A binder at this site has to suit two kinds of chemistry at once: hydrophobic side chains, which favor burial, lie among lysines and arginines, whose charges need water or a polar partner. The site spans helices and loops of a HEAT repeat domain-containing protein from Oscillatoriophycideae. All structures and binding effects described here are computed, and none is measured.

Target sequence: MTIITLEDIAQYRSQLSDLTEAKSALEAIADCEGDLEDAAISLAIQVGQQPDTSDYLDGLAKRCRVALCQDVFKEDLQNNQIAAAVKYLIQGKICPSILATPVVIYAVKQGVNKFCEPLNYQVKSNDN

Starting minibinder, 64 residues: GKSAREVLEEAKELDPETREKFEEFAEENSENPGMAAQILFILEKFYGDPERAEEILKDDGLID

Predicted starting complex, target first:
Amino acid sequence: MTIITLEDIAQYRSQLSDLTEAKSALEAIADCEGDLEDAAISLAIQVGQQPDTSDYLDGLAKRCRVALCQDVFKEDLQNNQIAAAVKYLIQGKICPSILATPVVIYAVKQGVNKFCEPLNYQVKSNDN
Amino acid sequence: GKSAREVLEEAKELDPETREKFEEFAEENSENPGMAAQILFILEKFYGDPERAEEILKDDGLID
């Protein structure tokens, strides 16, 4: 469960004011009292997706991991600046455009380094 | 077509032929160019460890 604050929502609205898809997504997040998972499910239903109930946003974010973990975005995301990453997901059609905003916020709130760690995964020896 | 494991096991180095095979696999196994780019990145980054590359592709939902 990932809940963001009214202050977070206001800051993201300021960053994303020129993106209609982001405005709609932030409205849904606000309507869900900052609950990213509930908002993502609501948005997915609006665009004809069939979300599962518990892991939908996490699964969607994982499908965007390579895109979000590019070096060009890491500094921005670590500083809570999400606009470039959101635009990238939308332009590349990597996820449904209405879902790009909750996906990027989710990755930021997990911690960018933690979220991107599997791309540096090391196979552990079973000899131990 | 070939599985991710088969494509990865044939790769001995990232020569142009191997990169073309990776690109073909990524295009055939993705819903759009953005997803294809993500699959291609994993193939090229982890080609020396086919089991790990396949595990990541499946865990991230990029392939079945």

Each variant is made from and compared with the baseline, the best design so far. Substitutions are always in the binder, and target residues are marked as such.

F46E replaces a helix 3 phenylalanine that rests against target L119. The variant scores far below the baseline and has no reliable bound model. A likely reason is that a carboxylate is a poor partner for leucine.

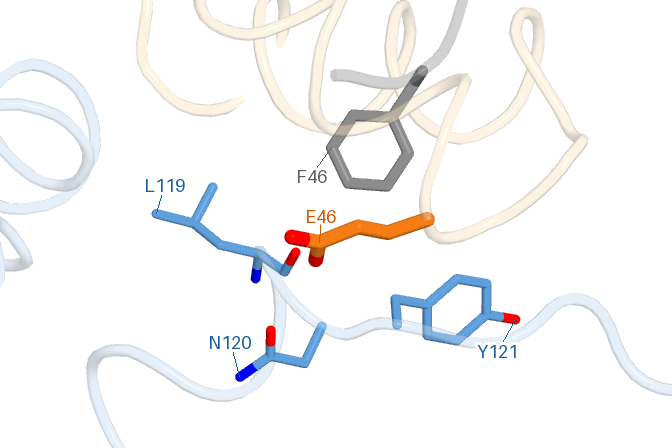
F46E overlaid on the baseline pose near target L119, N120 and Y121, with the old side chain gray, the new one orange and the target's residues blue. Only one of the repeated predictions is pictured each time, with dashes for its possible hydrogen bonds; the text counts only contacts that most of the models share.

Q38Y/F46W/L62P changes that phenylalanine, the loop leucine lying against target R63, and Q38 of helix 3, which hydrogen-bonds to the backbone of target R63, V66 and A67. The calculation strongly disfavors the combination. It yields no convincing complex, and no single substitution can be blamed.

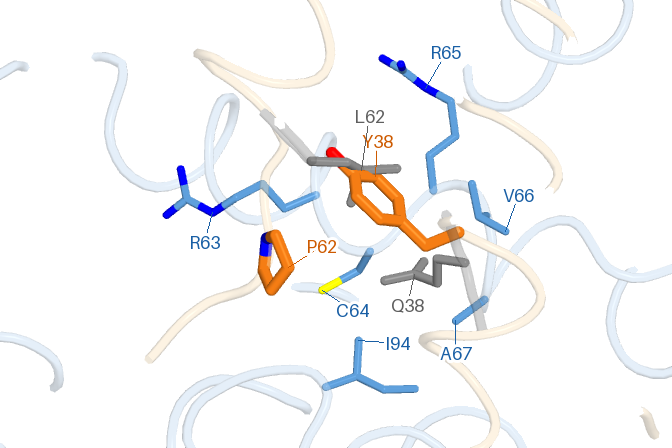
Q38Y and L62P with target R63 through A67 and I94.

F46Y adds a hydroxyl to the ring that meets target L119. Predicted binding is much worse, and the binder's placement is uncertain. Together with F46E, this suggests that the position tolerates polar groups poorly, even on an aromatic ring.

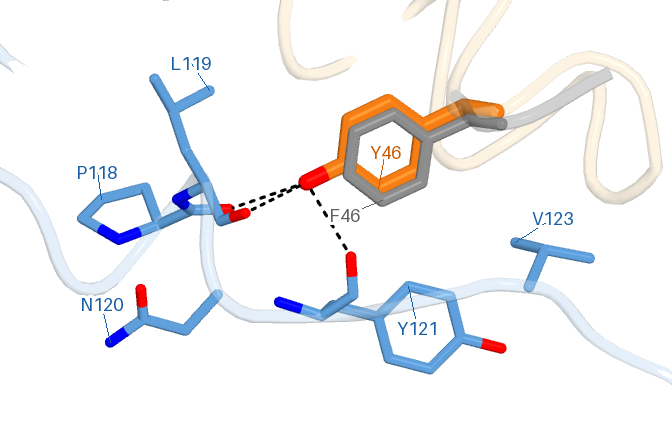
F46Y with target P118 through Y121 and V123.

I56L moves the branch point of a helix 4 side chain that only grazes target P118. It is predicted to bind more tightly and becomes the baseline. Leucine settles against the proline, probably because its shape reaches the nonpolar ring better.

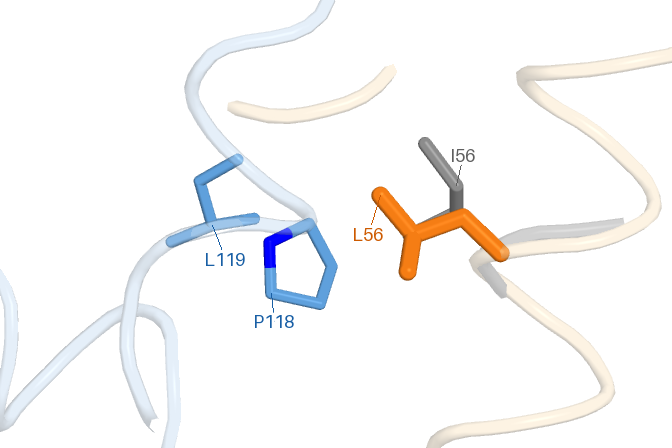
I56L with target P118 and L119.

K45F replaces a helix 3 lysine at the fringe of target L119, N120 and Y121. It scores far below the baseline. The ring only brushes target L119 and Y121, while binder L56 loses its packing with target P118, so the bulk may disturb the fit nearby.

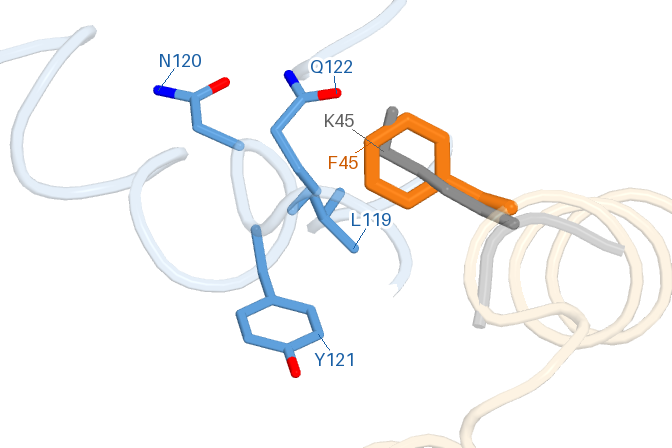
K45F with target L119 through Q122.

E23K/M35I/L43M alters E23 in helix 2 and L43 in helix 3, neither in lasting contact with the target, and M35 in helix 3, which lightly touches target R63 and I94. The calculation favors this variant, and all three substitutions are carried forward. Their own contacts stay much the same, but binder I42 now meets target L119. Helix 3 may sit better, though no one substitution can be credited.

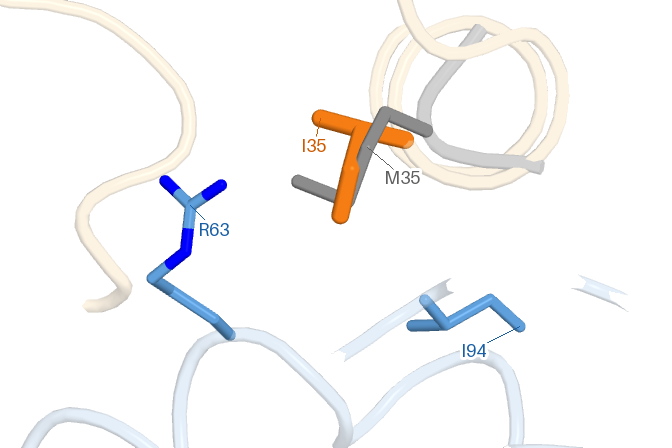
M35I with target R63 and I94.

Q38W/K45I/R52Y replaces the backbone-binding glutamine and two peripheral residues: K45, near target L119 and Y121, and R52 of helix 4, near target P118. The variant is predicted to bind much more weakly. W38 covers target V66, A67, Y88 and I94, while Y52 hydrogen-bonds to the backbone of target P118 and leans on target Y121. However, the glutamine's hydrogen bonds vanish, as does the packing of binder I42 with target L119 and binder L56 with target P118. The new contacts may come at the expense of the overall fit.

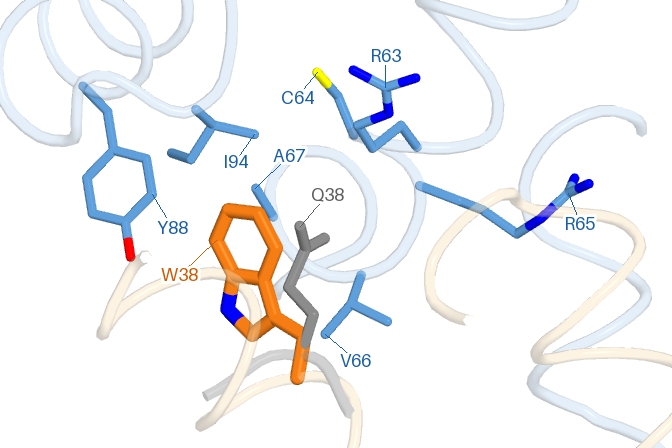
Q38W with target R63 through A67, Y88 and I94.

F41G removes a helix 3 ring that covers target V66. This is expected to hurt greatly. Glycine hardly reaches the valine, and binder Q38 loses its hydrogen bond to target R63. Binder K45 takes over from I42 at target L119, and binder L56 loosens from target P118. Lost hydrophobic burial and a more flexible helix are both plausible causes.

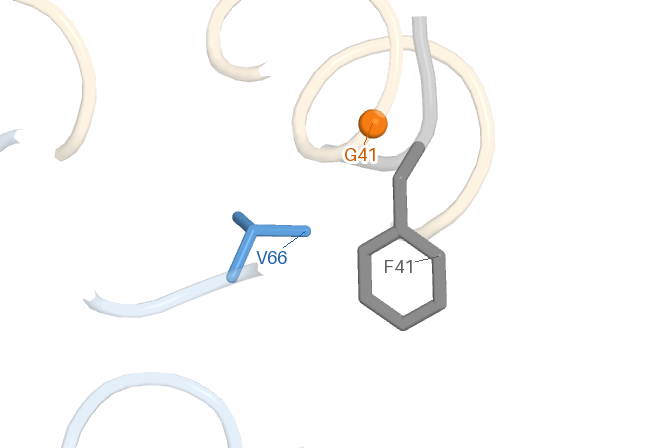
F41G with target V66.

D49V replaces a loop aspartate that skims target Y121. It scores about level with the baseline and is not kept. Valine packs against the tyrosine, but that gain may be offset as binder I42 and L56 loosen from target L119 and P118.

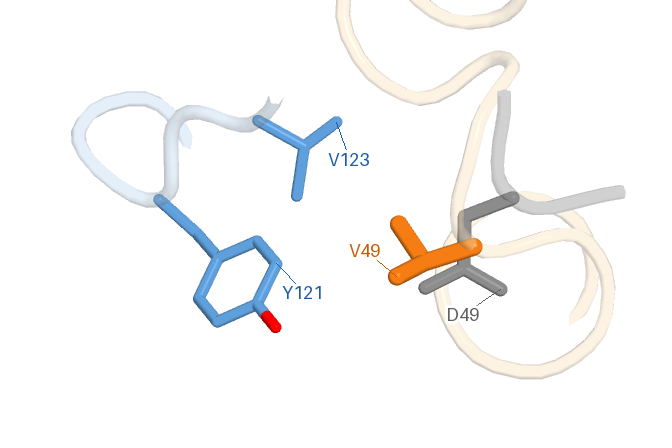
D49V with target Y121 and V123.

L56I turns the leucine lying against target P118 back into isoleucine. The reversion is predicted to bind worse. Isoleucine only grazes target P118 and L119, and binder I42 no longer packs with the latter. Side-chain shape thus appears to matter here in both backgrounds.

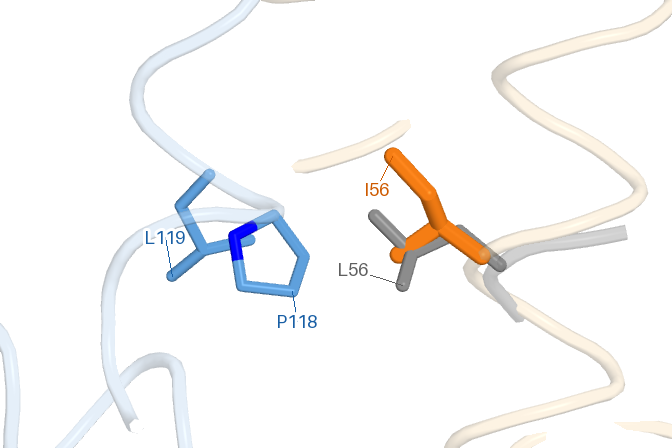
L56I with target P118 and L119.

K45A/L56I/L62F combines that reversion with changes to the lysine near target L119 and Y121 and the leucine on target R63. It scores far below the baseline, with no dependable binding geometry. L56I alone costs less, so one or both of the others probably add to the loss.

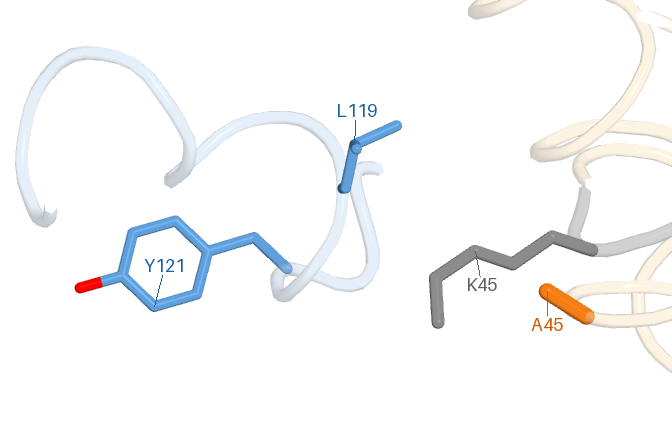
K45A with target L119 and Y121.

N32Y replaces a loop asparagine that hydrogen-bonds to the backbone of target K93. The variant is strongly disfavored by the calculation. Tyrosine instead bonds to target Q49 and rests on target P96, while binder I42 loses its packing with target L119. The short amide probably suits the nearby backbone in a way the long ring cannot.

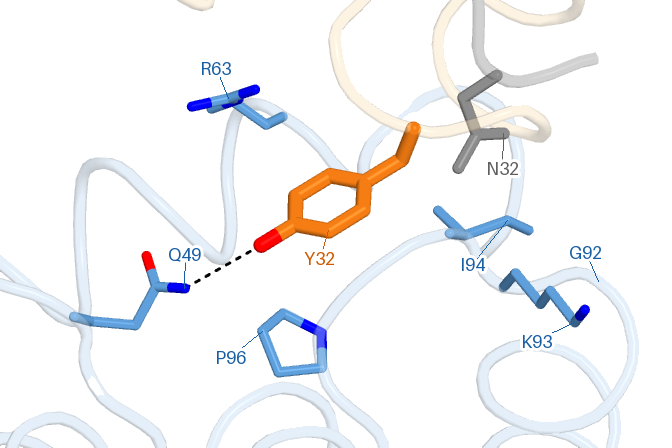
N32Y with target Q49, R63, G92 through I94 and P96.

F46L/L56A/D60P changes the ring on target L119 and Y121, the leucine on target P118, and an aspartate in helix 4. That aspartate lies against target K62, makes a backbone-to-backbone hydrogen bond with target R63 and forms a salt bridge with target R65. Predicted binding is far weaker, and no credible complex emerges. Proline lacks both the charge and the backbone NH, and the other substitutions shrink hydrophobic side chains, so any of them could contribute.

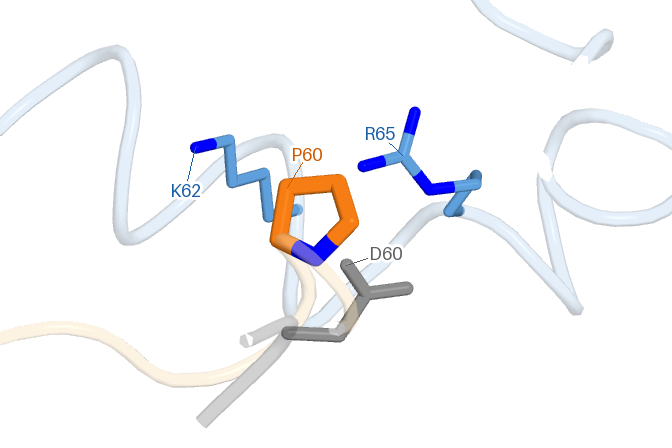
D60P overlaid on the baseline pose with target K62 and R65.

Q38I replaces the glutamine that packs with target V66 and bonds to the surrounding backbone. Predicted binding is essentially unchanged, and the baseline stays. Isoleucine keeps the valine contact without the hydrogen bonds, while binder I42 and L56 loosen from target L119 and P118. The contacts do not explain why this costs so little, but the glutamine's bonds appear dispensable.

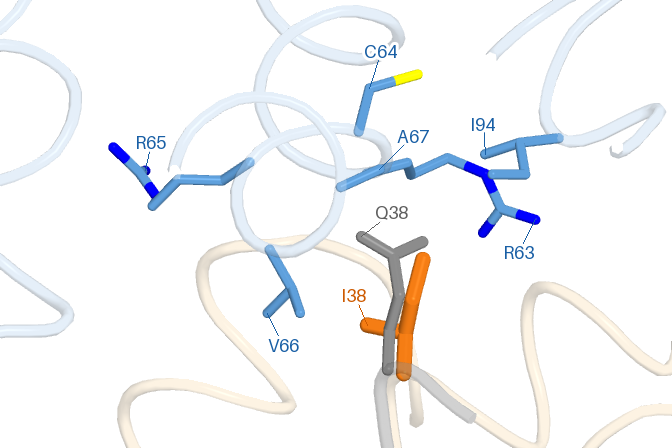
Q38I with target R63 through A67 and I94.

F41I/G48W/D49L alters the ring on target V66 and two loop residues at the edge of target Y121. The set is expected to hurt badly. I41 still meets the valine and L49 packs with the tyrosine, but W48 finds no stable partner, and binder I42 and L56 again loosen from target L119 and P118. Since position 49 tolerates valine, losing the ring or the loop glycine is the likelier cause.

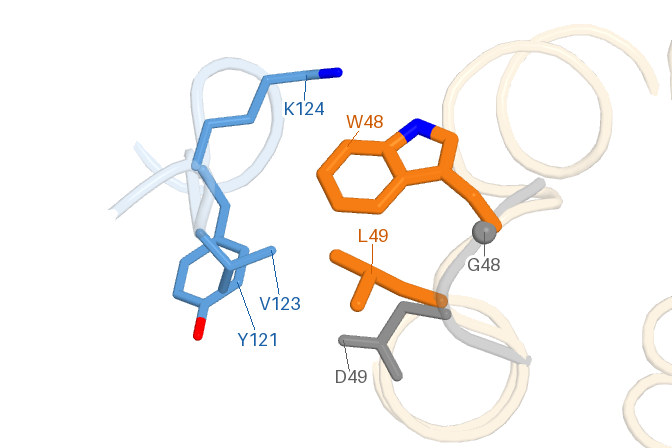
D49L and G48W with target Y121, V123 and K124.

F41N/D49E/R52M changes the same ring, the aspartate near target Y121 and the arginine near target P118. It scores far below the baseline. N41 stays against target V66, while E49 and M52 both pack with target Y121, E49 adding a hydrogen bond. A polar amide against valine may be the liability, in keeping with the other replacements of F41, though it is not isolated here.

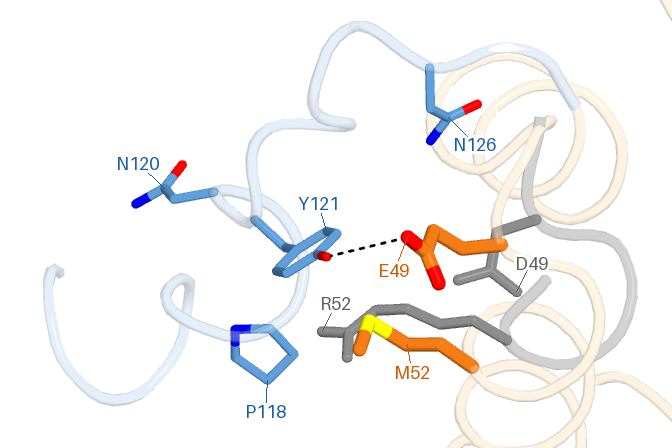
D49E and R52M with target P118, N120, Y121 and N126.

R52W replaces the arginine that just reaches target P118. The variant is predicted to bind better and becomes the baseline. Tryptophan lies against target P118 and Y121, and binder D49 now hydrogen-bonds to target Y121 and packs with target V123. The broad indole plausibly suits the proline and tyrosine rings well enough to outweigh the loosening of binder I42 from target L119 and binder L56 from target P118.

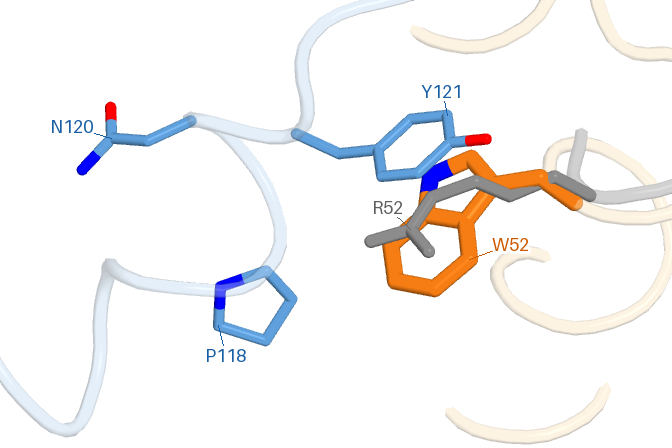
R52W with target P118, N120 and Y121.

The best design overall is E23K/M35I/L43M/R52W/I56L. It scores far above the starting design, and its interface is modelled with confidence.

Final sequence: GKSAREVLEEAKELDPETREKFKEFAEENSENPGIAAQILFIMEKFYGDPEWAEELLKDDGLID

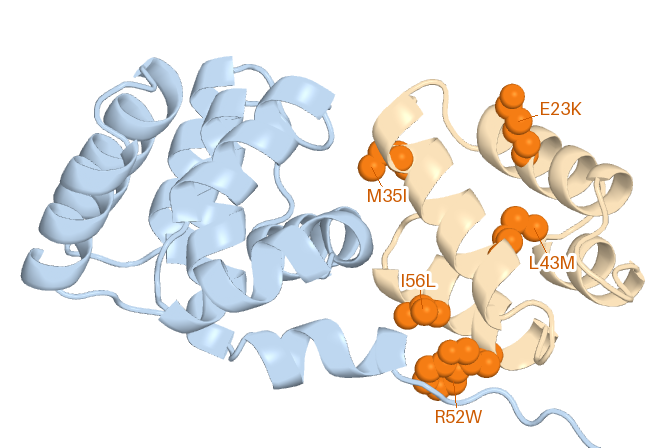
The final complex, with the target pale blue, the binder pale orange and side chains that differ from the start as orange spheres.

The predictions favor a binder that covers two hydrophobic patches from helices 3 and 4. At target V66, they favor phenylalanine at binder position 41, alongside I42 and either glutamine or isoleucine at 38. At target P118, L119, Y121 and V123, they favor phenylalanine at 46 and tryptophan at 52. Leucine is preferred to isoleucine at 56, at least while 52 is arginine.

Around these patches, the modelled interface uses binder N32 at the backbone of target K93, D49 at target Y121 and the acidic D60 at target R65, with binder I35 against target I94 and L62 against target R63. The calculations argue against polar groups at 46, removing the ring at 41, tyrosine at 32 and phenylalanine at 45. Large aromatics at 38 and prolines at 60 or 62 are also suspect, though they appear only in combinations.